# Nanobody variants against a BrnT family toxin

The target is a BrnT family toxin: MIKLIIKRIIWLEEFIEKIYLKHNVKQKEVYEILFGNTLYRFVEKGHRKNENIFVGLGKTPNERYLIVFFVYKKDGSVLVISARDMTKKEKKHYDNEK

The starting nanobody, numbered sequentially like the target, is: QVQLVETGGGLVQTGGSLRLSCKASGRTDDIYFIGWFRQAPGKERDFVAKIFWIAGTTTYADSVKGRFTISRDNASNMVYLLMNNLKPEDTAVYYCAAIDFPGENTRSEKRYDYWGQGTQVTVSS

Predicted starting complex, target first:
């Protein structure tokens, strides 16, 4: 089980707008996921050395199942690049692992 | 469920260029990776290149690095493999494949659940 220590979230305005407009996900909900009881999965190495791309799967207090895509930096900072509702397959995996 | 269709294969001389296309349809928002694999007669499918759907990060097999370029057109759900400086050993059936679930081993063919029909590339001397 992967454990990540997330110290802060870095936001780029374009990603905030994209996530809200395309997926109806607010920054508040991303914070609820990443600082809640989150299941992390490695996806790929990032463009920069020592930066990896992960997903965080979690459930908001309002029972919304979300998946957050982010770059994890060595210093514990996170750049959120996307977030959306889980697919059925992702939800089943999350429920089975939690 | 994701459907993939390859096009663009053909016969080309050594040193030539060819561009393969992969059209993705269905639940394309579920895609994590699109990859290209190739299979020469009597051999296993070999990894060629992959692209991370969300971020556009690319990875290449050592044998094609510097000669092949994988790219994506977000508007059309098309993935391309531009193959330059082709060699006879690049002769193979090329397959487009997709992963719709996060995890490791994304260069392994067994990781990919969705596959196109394949397109033949033949490089003559």

All structures and changes in binding described here are computer predictions, not measurements.

## D30S/I54V

What happens when the nanobody takes D30S in CDR1 and I54V in CDR2?

Predicted binding improves, and this variant becomes the working design. D30 rested against the target's T87, whereas serine only grazes R84 and T87. Valine keeps isoleucine's hydrophobic contacts with the target's F69 and I81 but loses S82. These lighter contacts do not explain the gain, and neither replacement is tested alone.

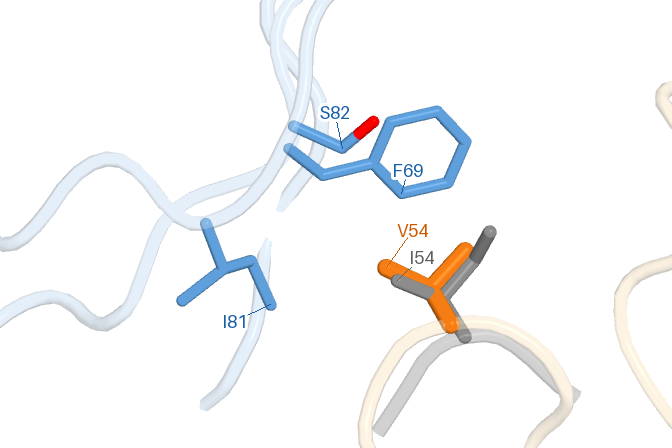
I54V beside the target's F69, I81 and S82, with the old side chain gray, the new one orange and target residues blue. Throughout, dashed lines are the polar contacts of just the one model drawn; the discussion ignores those that don't recur across predictions.

## F101L

How does F101L, in CDR3, compare?

Predicted binding is essentially unchanged, so the working design keeps F101. Phenylalanine lies against the target's helical residues K89, E90 and H93, and leucine reaches only the first two. The nanobody's D100 also gains packing against K89. An aromatic ring appears dispensable here.

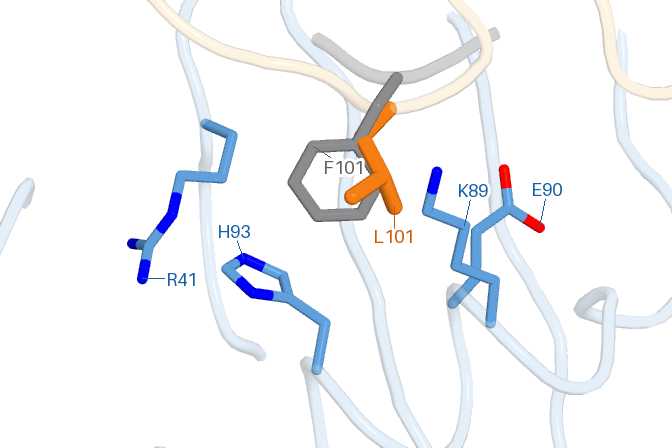
F101L with the target's R41, K89, E90 and H93.

## F52S

What does F52S do in CDR2?

The modelled interaction gets weaker, and F52 stays. Its ring covers V43 and I53 on the target's strands, while the serine variant cannot be placed reliably. A small polar side chain probably leaves this hydrophobic patch poorly covered.

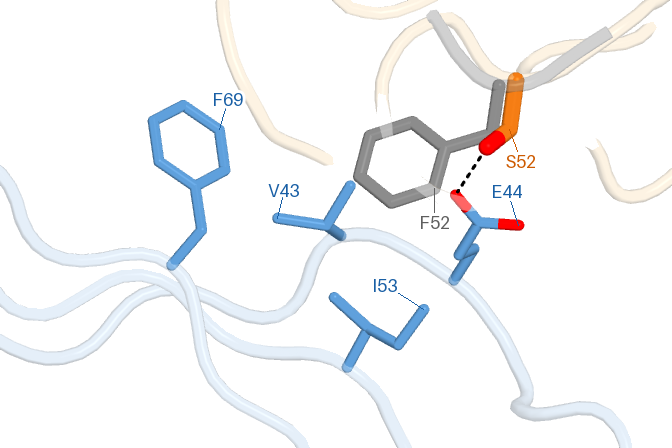
F52S with the target's V43, E44, I53 and F69.

## T59R/D100E

What follows from pairing T59R in CDR2 with D100E in CDR3?

Predicted binding is much weaker, and the pair is dropped. T59 only brushed the target's E44, while D100 formed a salt bridge with its K89. Glutamate keeps the charge but lengthens the reach, and arginine adds bulk and positive charge. With no dependable model of the complex, the cause remains open.

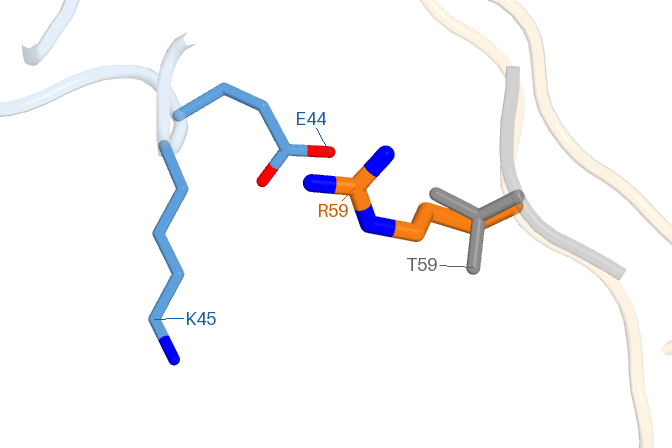
T59R with the target's E44 and K45.

## F52Y/D113F

How does the nanobody fare with F52Y and the CDR3 replacement D113F?

The modelled interaction weakens sharply, leaving the working design as it was. Tyrosine adds a hydroxyl to the ring that sat on the target's V43 and I53. Phenylalanine removes the charge behind a second salt bridge to the target's K89. Either could matter, and the variant's placement is uncertain.

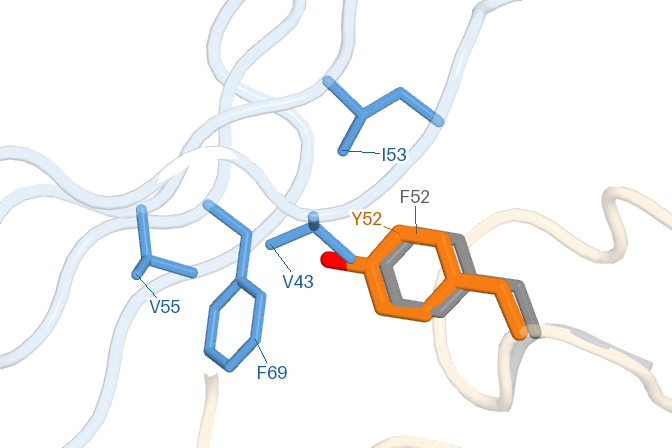
F52Y with the target's V43, I53, V55 and F69.

## Y32H/T57S

What is the effect of Y32H in CDR1 with T57S in CDR2?

Predicted binding is greatly reduced, so neither is kept. Y32 packed against the target's V43 and F69 and hydrogen-bonded to E90, and T57 touched the target's H47. Shorter histidine may be unable to do both of tyrosine's jobs, while serine lacks threonine's methyl group. No reliable binding arrangement emerges to check this.

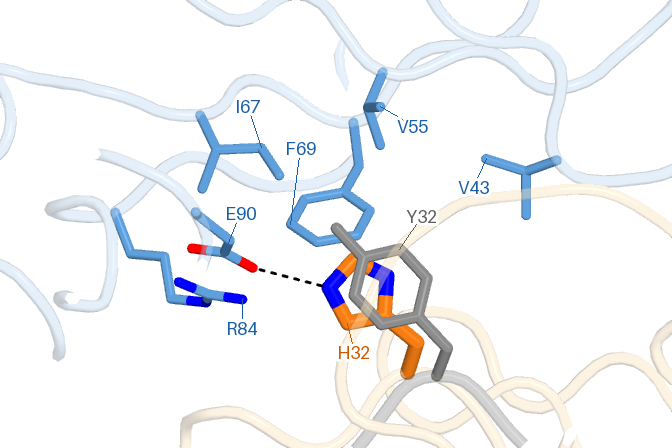
Y32H with the target's V43, V55, I67, F69, R84 and E90.

## S30V/D100G

Where does S30V/D100G leave the design?

Predicted binding falls steeply, and the variant is set aside without a trustworthy model. S30 had little contact with the target, but D100 paired with its K89. Glycine cannot make that salt bridge and may loosen CDR3, although valine could also contribute.

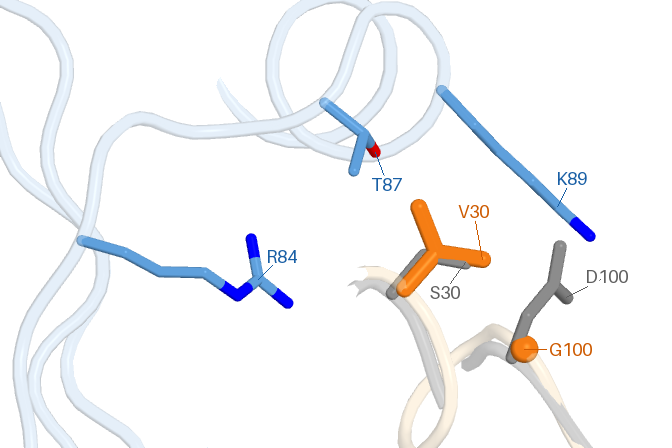
S30V/D100G with the target's R84, T87 and K89.

## F52N/E104T

What comes of F52N together with E104T in CDR3?

The modelled interaction is far weaker, and both are discarded. E104 only skimmed the target's F42, whereas F52 packed against V43 and I53. Polar asparagine seems a poor match for those hydrophobic residues, but the complex is too uncertain to separate the two effects.

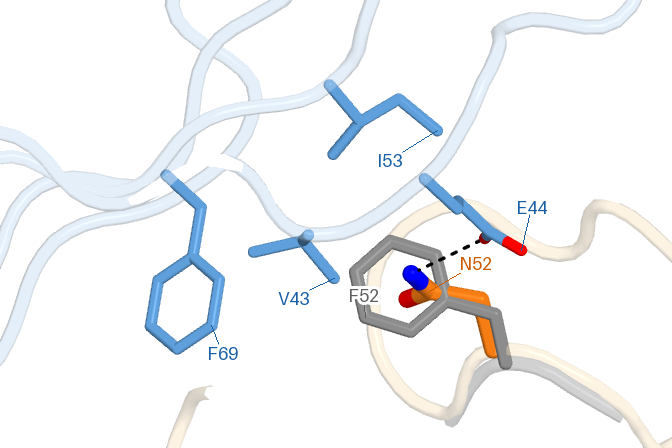
F52N with the target's V43, E44, I53 and F69.

## F52A/D100Y

How does F52A/D100Y perform?

Predicted binding is greatly reduced, so the working design stands. Alanine removes the ring that covered the target's V43 and I53, and tyrosine removes a charge that paired with K89. Either loss might explain why no convincing complex is found.

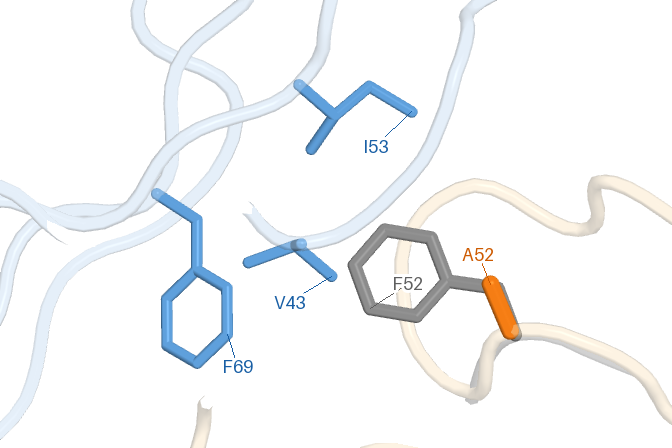
F52A with the target's V43, I53 and F69.

## F33H/T57N

What happens with F33H in CDR1 and T57N in CDR2?

Predicted binding is much stronger, making this the working design. Like threonine, N57 touches the target's H47, but it also packs against E44 and hydrogen-bonds to the backbone of K45. An amide suits such exposed loop backbone.

H33 keeps phenylalanine's contact with the target's V43 and loses E44. Elsewhere, the nanobody's F52 gains packing with E44, and its E104 with F42. The new hydrogen bond plausibly helps, but the credit belongs to the pair.

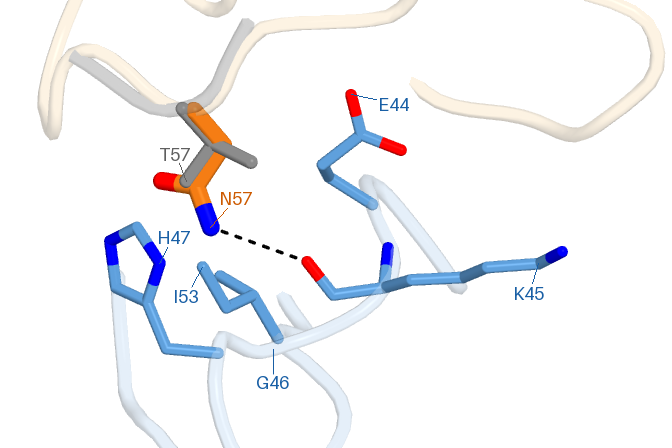
T57N with the target's E44, K45, G46, H47 and I53.

## G103E

What does G103E do in CDR3?

The modelled interaction gets much weaker, so G103 stays. Glycine formed a backbone-to-backbone hydrogen bond with F42 on a target strand. Glutamate loses it and merely grazes R41, and the nanobody's N57 loses contact with H47. The close approach may require glycine's small size or backbone flexibility.

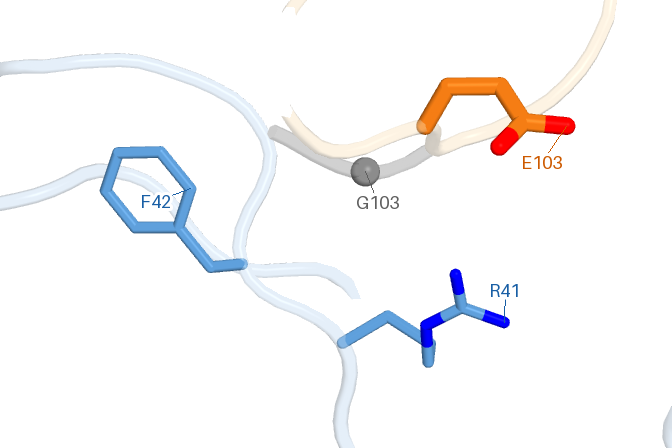
G103E with the target's R41 and F42.

## P102F

How does the neighbouring replacement P102F compare?

Predicted binding improves, and F102 joins the working design. Proline packed against the target's R41 and V55, with a backbone hydrogen bond to R41. Phenylalanine gives up that bond but keeps the packing and extends it to L57 and H93. The larger ring probably fills partly hydrophobic space between the strands and helix. Meanwhile, the nanobody's H33 shifts from V43 to E44.

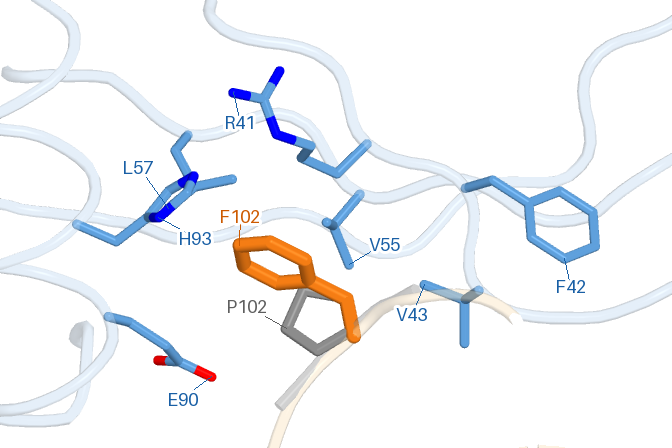
P102F with the target's R41, F42, V43, V55, L57, E90 and H93.

## F101I/G103D

What results from F101I/G103D, on either side of F102?

Predicted binding is weaker, and the pair is not kept. Isoleucine preserves the contacts with the target's K89, E90 and H93, and the nanobody's D100 adds packing against K89. Aspartate loses glycine's backbone bond to F42 and only brushes V43. Given the G103E result, position 103 is the likelier cause.

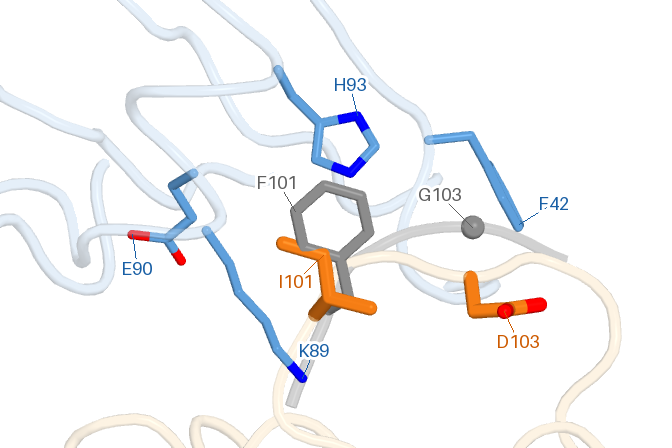
F101I/G103D with the target's F42, K89, E90 and H93.

## S30Y/Y32T

What if S30Y/Y32T moves the tyrosine along CDR1?

The modelled interaction weakens greatly, so the working design is retained. Y30 packs more firmly than serine against the target's R84 and T87. T32, however, has no stable contact, giving up V43, F69 and the hydrogen bond to E90.

The nanobody also loses D29's hydrogen bond to R84, G103's to F42 and H33's contact with E44. A new backbone bond from its A55 to H47, and F102 packing against I67 and E90, apparently cannot compensate.

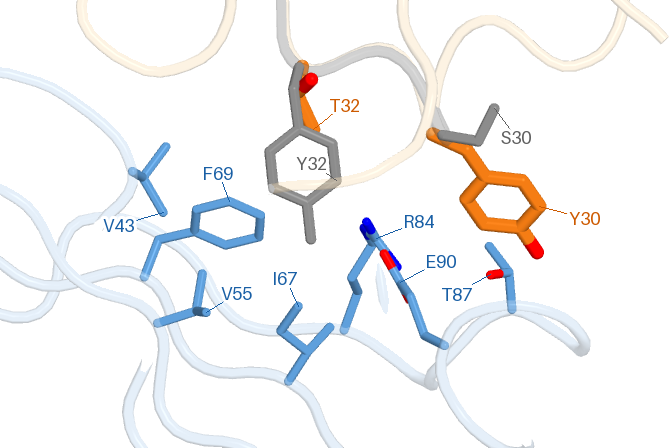
S30Y/Y32T with the target's V43, V55, I67, F69, R84, T87 and E90.

## F102V/G103L

How does CDR3 respond to F102V/G103L?

Predicted binding drops sharply, and neither replacement is carried forward. Valine touches the target's R41 and restores the backbone bond to it, but loses V55, L57 and H93. Leucine loses glycine's bond to F42 and makes no lasting contact. The nanobody's H33 and E104 also lose their packing with E44 and F42, respectively. Both replacements plausibly contribute.

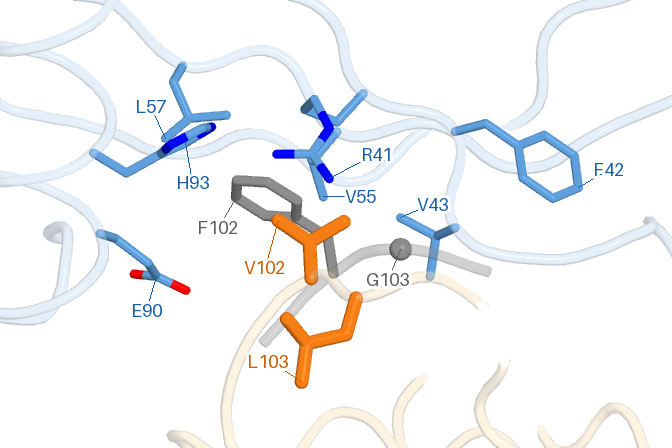
F102V/G103L with the target's R41, F42, V43, V55, L57, E90 and H93.

## N57P/G103T

What is the effect of N57P/G103T?

Predicted binding is far weaker, and the variant is dropped. Proline keeps the target's E44 and H47 and adds G46 and I53, while the nanobody's A55 gains a backbone bond to H47. Yet proline cannot donate asparagine's hydrogen bond to K45, and threonine only grazes V43 instead of bonding to F42. These lost bonds probably outweigh the gains.

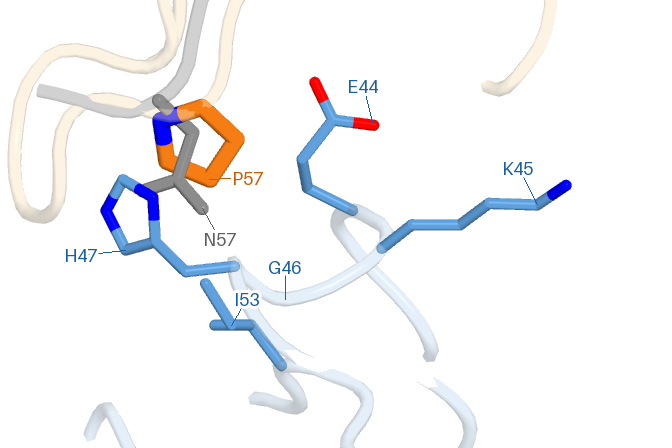
N57P with the target's E44, K45, G46, H47 and I53.

## The final design and what the predictions favor

The best design overall carries D30S/F33H/I54V/T57N/P102F. Its interface is confidently modelled, and its predicted binding is much stronger than the starting nanobody's.

Its sequence is: QVQLVETGGGLVQTGGSLRLSCKASGRTDSIYHIGWFRQAPGKERDFVAKIFWVAGNTTYADSVKGRFTISRDNASNMVYLLMNNLKPEDTAVYYCAAIDFFGENTRSEKRYDYWGQGTQVTVSS

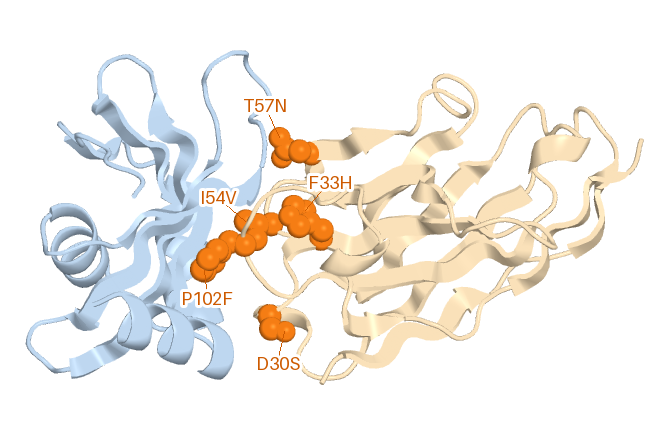
The final complex, with the target pale blue, the nanobody pale orange and side chains that differ from the start as orange spheres.

The predictions favor large rings over the target's strands: F52 on V43 and I53, Y32 on V43 and F69 with a hydrogen bond to E90, and F102 reaching V55, L57 and H93. Smaller hydrophobic side chains appear adequate at nanobody positions 54 and 101.

Around this core, they favor glycine at 103 for the backbone bond to the target's F42, and N57, introduced with H33, for the bond to K45. The nanobody's D100 and D113 pair with the target's K89, and its K50 with E44, though no variant tests these salt bridges alone.

The clearest things to avoid are a side chain at 103 and a small polar residue at 52. Replacing Y32, D100 or D113 also accompanies weaker predicted binding, but always alongside a second replacement.